The target is a nucleoside 2-deoxyribosyltransferase from Eubacteriales. Its binding site combines strands near the N-terminus, the edge of a helix and loops that include the C-terminal tail.

Target sequence: MFIDKNGVVRMPKAYLAGTEIFYPDSKETQKKYHALCEKYGFIGFYPEDEAPEDEYAEYVKKDDSLHEMEMQLFTHDLNHIKRTDIIIANLNDYRGNEPDSGTAVECGLAWGYGHRCFAFIDDARPMKERFKGVKKVREDGTVTDKDGAKLEDFDSPLNLMFCDFTIFEGNFEDALKGIRKIFNEELIAAGYQPFEVK

The starting binder, a 114-residue nanobody: QVQLVESGGGLVQAGGSLRLSCAASGSTFSDYVVGWYRQAPGKQRELVAAITSYGSTLYADSVKGRFTLSRDNAKNTVYLQMNSLKPEDTAVYYCNVQTYGDYWGQGTQVTVSS

Backbone model:
Amino acid sequence: MFIDKNGVVRMPKAYLAGTEIFYPDSKETQKKYHALCEKYGFIGFYPEDEAPEDEYAEYVKKDDSLHEMEMQLFTHDLNHIKRTDIIIANLNDYRGNEPDSGTAVECGLAWGYGHRCFAFIDDARPMKERFKGVKKVREDGTVTDKDGAKLEDFDSPLNLMFCDFTIFEGNFEDALKGIRKIFNEELIAAGYQPFEVK
Amino acid sequence: QVQLVESGGGLVQAGGSLRLSCAASGSTFSDYVVGWYRQAPGKQRELVAAITSYGSTLYADSVKGRFTLSRDNAKNTVYLQMNSLKPEDTAVYYCNVQTYGDYWGQGTQVTVSS
Repeated sequence: MFIDKNGVVRMPKAYLAGTEIFYPDSKETQKKYHALCEKYGFIGFYPEDEAPEDEYAEYVKKDDSLHEMEMQLFTHDLNHIKRTDIIIANLNDYRGNEPDSGTAVECGLAWGYGHRCFAFIDDARPMKERFKGVKKVREDGTVTDKDGAKLEDFDSPLNLMFCDFTIFEGNFEDALKGIRKIFNEELIAAGYQPFEVK
Repeated sequence: QVQLVESGGGLVQAGGSLRLSCAASGSTFSDYVVGWYRQAPGKQRELVAAITSYGSTLYADSVKGRFTLSRDNAKNTVYLQMNSLKPEDTAVYYCNVQTYGDYWGQGTQVTVSS
């Protein structure tokens, strides 16, 4: 259940982290994710969404260095994270056996700000089962990759640094359904009817 | 900028009805979650009801079955139908757009006499 600065119940604000922004259909995904957030009673913040400060800020001049451009984009995304209550992260493998590094940093920042942390992944089997590629086994039973590097074995699909994340197996809508179920139980406990999804 | 104007408040006897309206000036009211809040003297402001553009709703348990929230996107307006009013419903009622900024109306007084 989410409370504004005046102690009043409101809709949760969700930062939508993931690599969807890198794909050609990112704008379609943005619209889809906003619609799904609203359907399930969330206010979604997609990384490319316009922020209130953008409305009043003088826009960056064309002569900015690449580093200045990076800092502006980073600051924009950080401000989105700061104004939200929860993170919903796409932690599917990106260019390998691990989530996108930028998404992982955003997860750490959101957790550090005290956000409720959620993720979705297509395959939520334990890491040693989900791992793609050659696996080896040491004499003591430790599972490793082809180079002998240990695979974590905490019965979790992801690196231990995500241990405080609630992970949903499925897509973004599956995560929203799961989060809505959790938050509806909290609403009932607080003297509200559950949010009615239509 | 979004401007919100509440109307329809007033004095009503217990068991009566009122319909509050929240009209917005702006191009995207239909794309936002709209909430009704109330604040009685000496109490914290509380959420009464909220509605999405999809018609999905949230009600405070204290008003479920008595209050109905609806929207008319063509008029850029949201309505709160308040039936079976009780003295406990006496408050200033505020309209709010739940998005980037806190866009609030000025409030409309509802007074329910016994």

Numbering is sequential along each chain and follows no antibody scheme. All structures and outcomes here come from computation rather than measurement.

## Design 1: CDR1

Is the V33R variant expected to keep, gain or lose binding?

It is predicted to lose a great deal. The binder's V33 rests against target M11, and with arginine no reliable binding arrangement emerges. A long, charged side chain probably suits this nonpolar spot poorly.

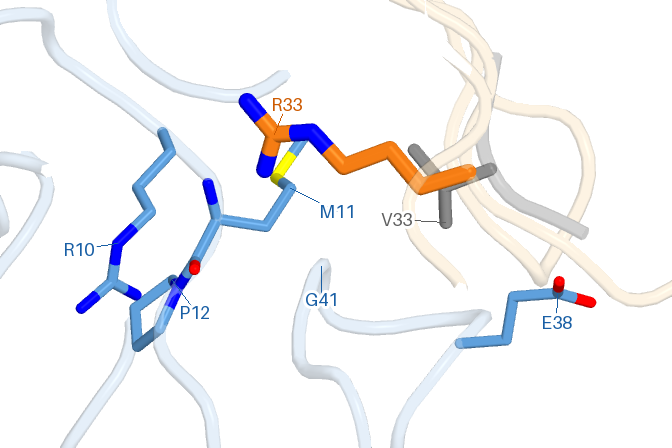
V33R near target M11 and E38, with the old side chain gray, the new one orange and target residues blue. Dashes in these pictures mark polar contacts in a single prediction; the text goes by what most predictions agree on, which may be fewer bonds.

## Design 2: CDR2 and CDR3

Should I prioritize S56I/T99I when choosing which binders to make?

No, predicted binding falls sharply. Binder S56 hydrogen-bonds to the backbone of target K39, E196 and K198, while T99 only grazes target K13 and I43. Isoleucine cannot make those side-chain bonds, but either change could explain why the binder no longer docks convincingly.

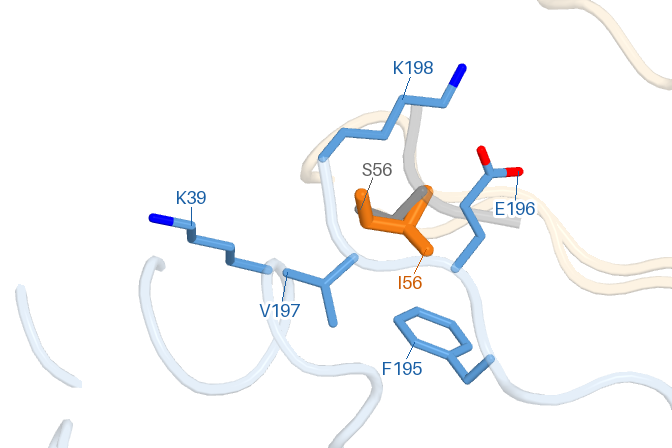
S56I beside target K39, E196 and K198.

## Design 3: CDR2

How would Y54F/S56R change the interaction with the target?

It is expected to weaken it greatly, leaving the binder's placement uncertain. Binder Y54, lying against target A35, E38 and K39, loses only its hydroxyl. Arginine at 56 may crowd the target's tail, though the two effects are not separated.

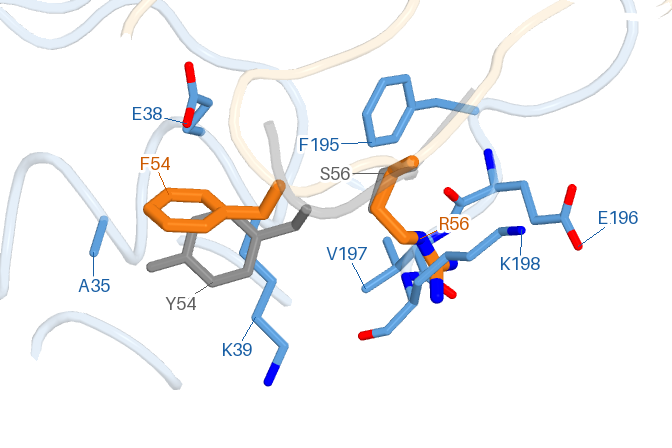
Y54F/S56R with target E38, K39 and F195.

## Design 4: CDR2

What should I expect of binding with T52R/Y54Q?

A large predicted loss, with no dependable complex. Binder T52 sits against target E38 and F195. Arginine could in principle pair with the glutamate, but it may not fit, and glutamine also removes the ring that meets the target's helix.

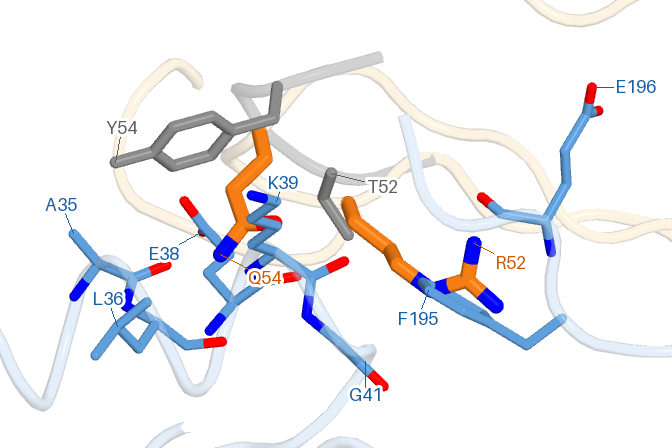
T52R/Y54Q near target E38, K39 and F195.

## Design 5: CDR1

Is V34M worth prioritizing?

Yes, predicted binding rises, making this the best design so far. Neither side chain contacts the target steadily, and binder Y37 loses its packing against target V8, so the contacts do not explain the gain.

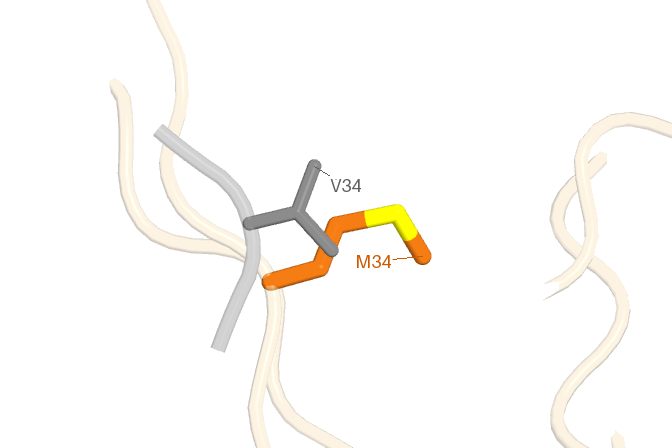
V34M, with no target residue close enough to draw.

## Design 6: CDR2 and CDR3

How would adding Y54P/Y100W affect the interaction?

It would greatly weaken the modelled interaction, and no clear binding mode remains. Beforehand, binder Y54 meets target E38, and binder Y100 nestles among target F45, E50, A51, P52 and H80. Either proline's rigidity or tryptophan's bulk could be responsible.

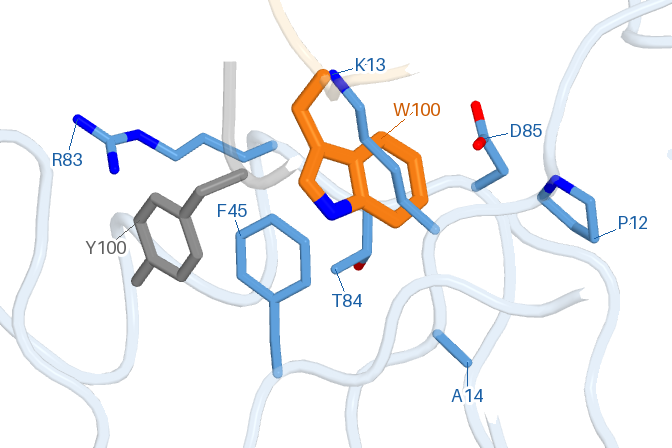
Y100W near target K13, F45 and R83.

## Design 7: CDR2

Is G55R/S56R likely to keep, gain or lose binding?

It is predicted to lose heavily, with no settled placement. Binder G55 brushes target K198, while S56 touches target F195 and bonds to the E196 backbone. Two arginines may be too bulky so close to the tail.

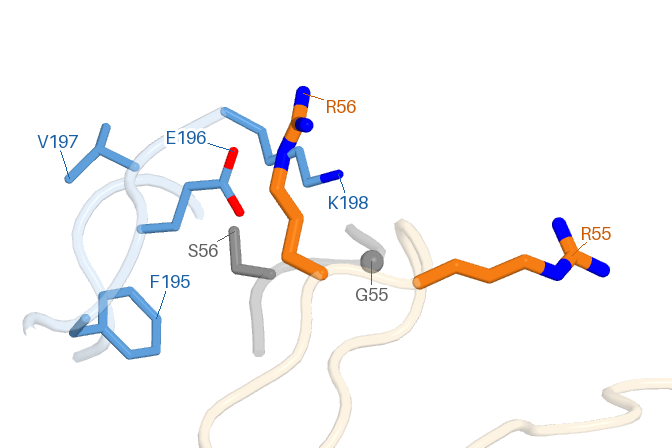
G55R/S56R beside target F195, E196 and K198.

## Design 8: CDR3

Should I prioritize adding Y100W alone?

No, computed binding drops steeply. Tyrosine's packing around target F45 and P52 gives way to an uncertain complex, suggesting that this loop, as it stands, cannot accommodate the larger ring. This change is enough to account for design 6.

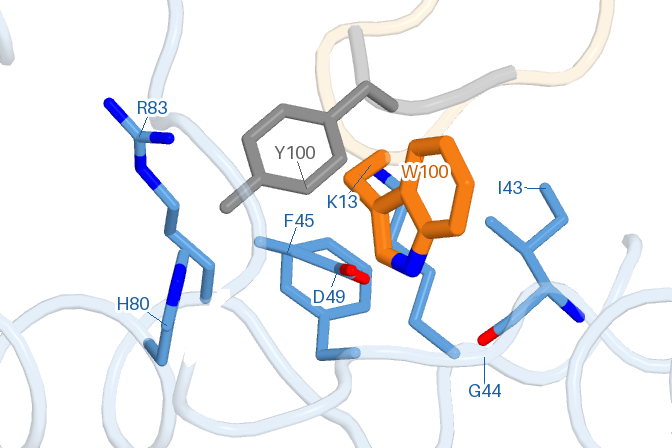
Y100W with target F45, D49 and H80.

## Design 9: CDR3

What would T99P do to the interaction?

It is predicted to weaken it severely, leaving no trustworthy docking. Binder T99 hardly reaches target K13 and I43, so lost contacts explain little. Proline may distort the backbone that positions the neighboring Y100.

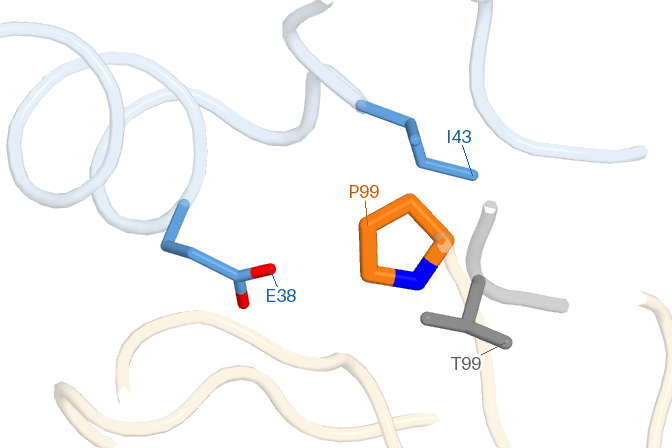
T99P near target E38 and I43.

## Design 10: CDR1 and CDR2

Would F29I/S56G be expected to keep, gain or lose binding?

It is expected to gain, and both changes carry forward. Binder position 29 has no steady target contact before or after. G56 gives up serine's bond to target E196 and packing against F195. Elsewhere, binder Q44 gains contact with target V8, and binder D31 loses target E38. Glycine may relax the loop, but neither change can be credited alone.

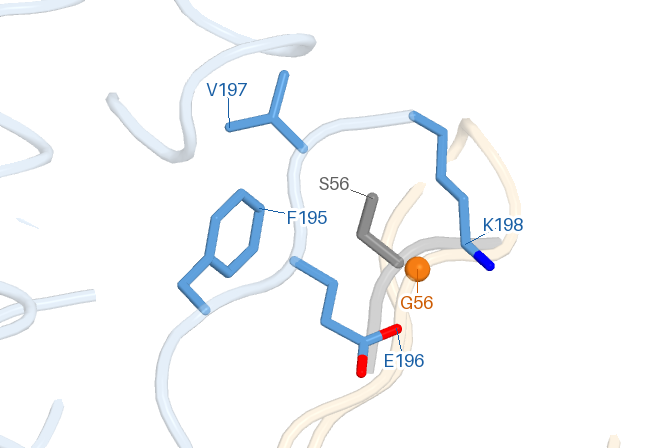
S56G beside target F195, E196 and K198.

## Design 11: CDR3

Does Y100W/G101I deserve priority?

Yes, predicted binding improves, and this becomes the best design so far. W100 keeps the backbone bond to target K13, trades a hydrogen bond to D49 for one to the G44 backbone, and lies against F45, D49, E50, A51 and H80. I101 just reaches target P52, and binder L47 gains contact with target Y192.

Given design 8, replacing the neighboring glycine may help seat tryptophan, although F29I/S56G is now present too.

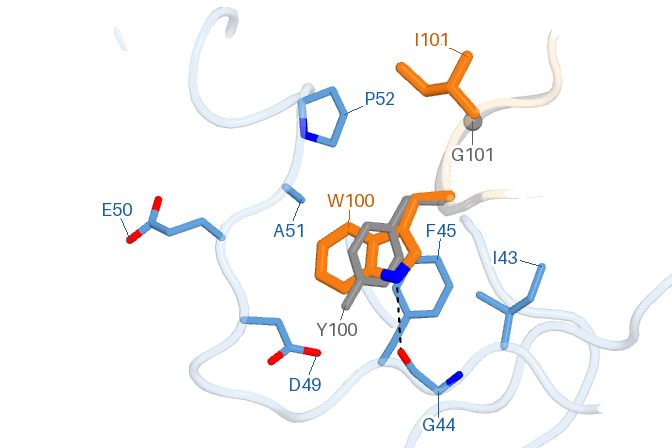
Y100W/G101I with target G44, F45, D49 and P52.

## Design 12: CDR2

How would A50F/L58F alter the interaction?

It would weaken the predicted interaction greatly. F50 packs against target M1 and M11, where alanine only grazes M1, but F58 keeps just F195 of leucine's target partners M1, Y192 and F195. The binder shifts, and its framework loses hydrogen bonds to target V9 and Y192. Together, the rings probably overfill this area.

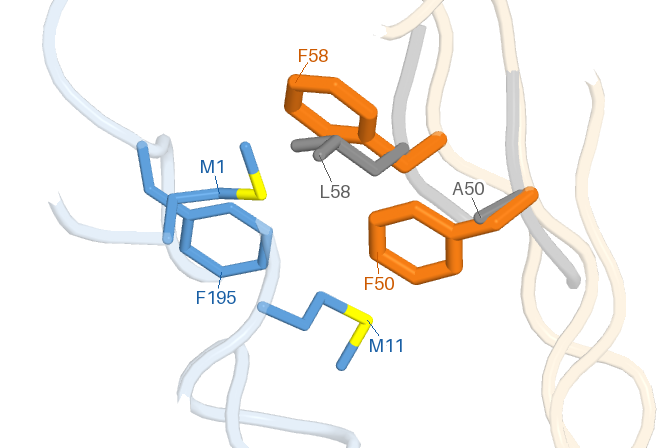
A50F/L58F near target M1, M11 and F195.

## Design 13: CDR2

Should I expect Y54P/Y59W to keep, gain or lose binding?

A gain is predicted, and both changes are kept. P54 retains contact with target E38 but loses K39. W59 preserves the backbone bond to target Q193 and adds packing against it, while binder T57 gains a hydrogen bond to target E196. The broader ring may help hold the tail, though its contribution is not isolated.

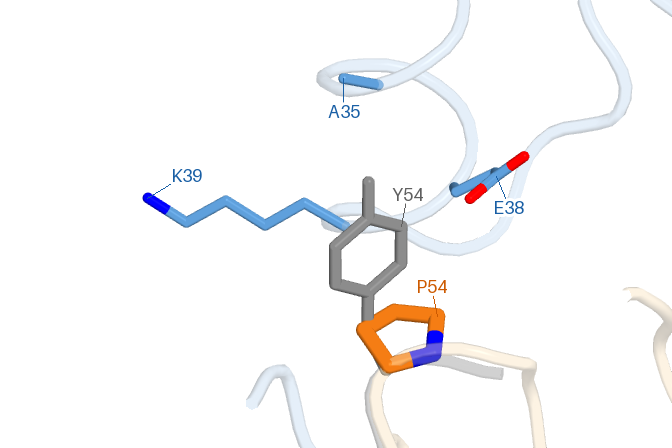
Y54P beside target A35, E38 and K39.

## Design 14: CDR2 and CDR3

Should A50V/Q98W be high on my list?

No, predicted binding falls. V50 meets target M1, and W98 spreads over target M1, R10, M11 and I43. However, glutamine's hydrogen bond to the target M11 backbone disappears, as does one from binder T57 to target E196. Extra packing apparently does not repay those losses.

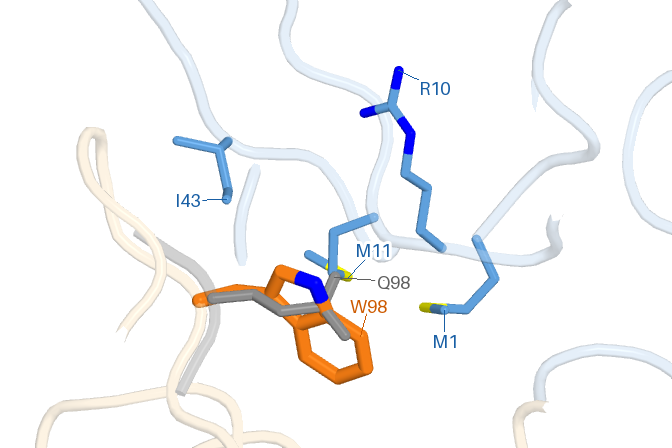
Q98W with target M1, R10, M11 and I43.

## Design 15: CDR3

How would I101N change the interaction?

Little difference is predicted, so isoleucine stays. Packing against target P52 is exchanged for a hydrogen bond to target R83, suggesting that either nonpolar or polar chemistry can serve here.

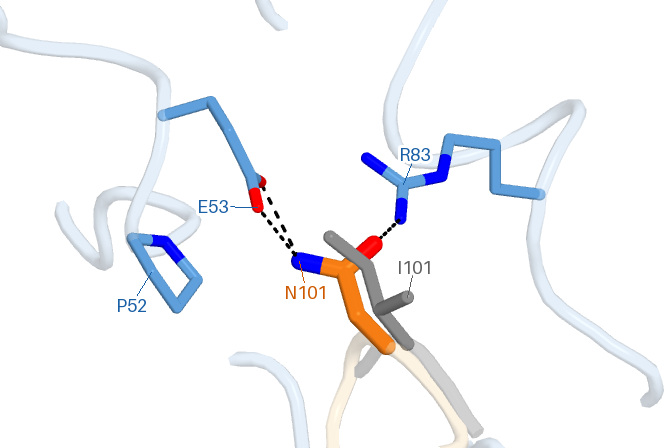
I101N near target P52 and R83.

## Design 16: CDR2

Is S53T/G56S expected to keep, gain or lose binding?

It is expected to lose a great deal. Binder position 53 only skims target E38 either way. S56 regains its bond to the target E196 backbone, but binder T57 loses its bonds to that residue, and binder L58 loses target L187. Serine may displace its neighbors in this version of the loop, though S53T could also contribute.

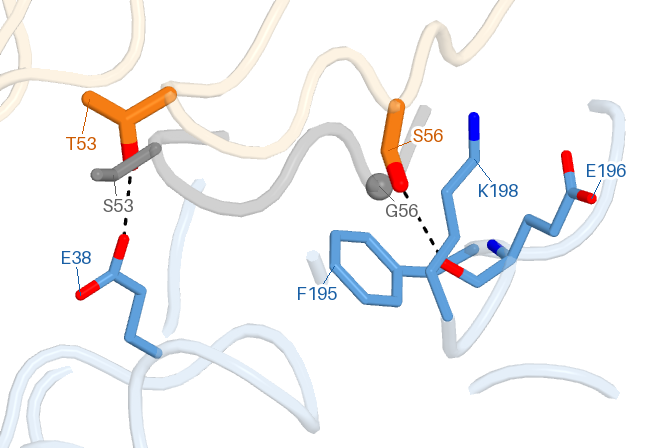
S53T/G56S with target E38, F195 and E196.

## What does this target want from a binder?

The best overall is design 13, carrying F29I/V34M/Y54P/S56G/Y59W/Y100W/G101I. It is predicted to bind far better than the start, with a confidently modelled interface.

Its sequence: QVQLVESGGGLVQAGGSLRLSCAASGSTISDYVMGWYRQAPGKQRELVAAITSPGGTLWADSVKGRFTLSRDNAKNTVYLQMNSLKPEDTAVYYCNVQTWIDYWGQGTQVTVSS

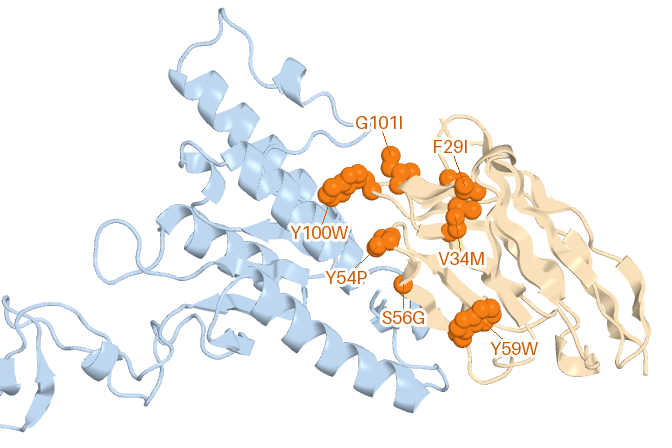
The final complex, with the target pale blue, the binder pale orange and changed side chains as orange spheres.

The predictions favor a binder that follows the target's tail, with T57, W59 and D61 making backbone bonds to target E196, Q193 and G191. Binder L47 and L58 supply moderately sized nonpolar side chains around target Y192, while framework Y37 and Q44 hydrogen-bond to the target's N-terminal stretch. Target M11 suits compact V33 and T52 alongside hydrogen-bonding Q98 on the binder.

The patch at target F45 and P52 takes an aromatic at binder position 100, with tryptophan favored only in designs that also have isoleucine or asparagine at 101. Methionine at binder position 34 helps without steady contact, and F29I/S56G and Y54P/Y59W are supported as pairs.

On the binder, the predictions argue against arginine at 33, proline at 99, the arginine-bearing CDR2 pairs, and added bulk at 50 together with 58 or 98, where new packing comes with lost hydrogen bonds.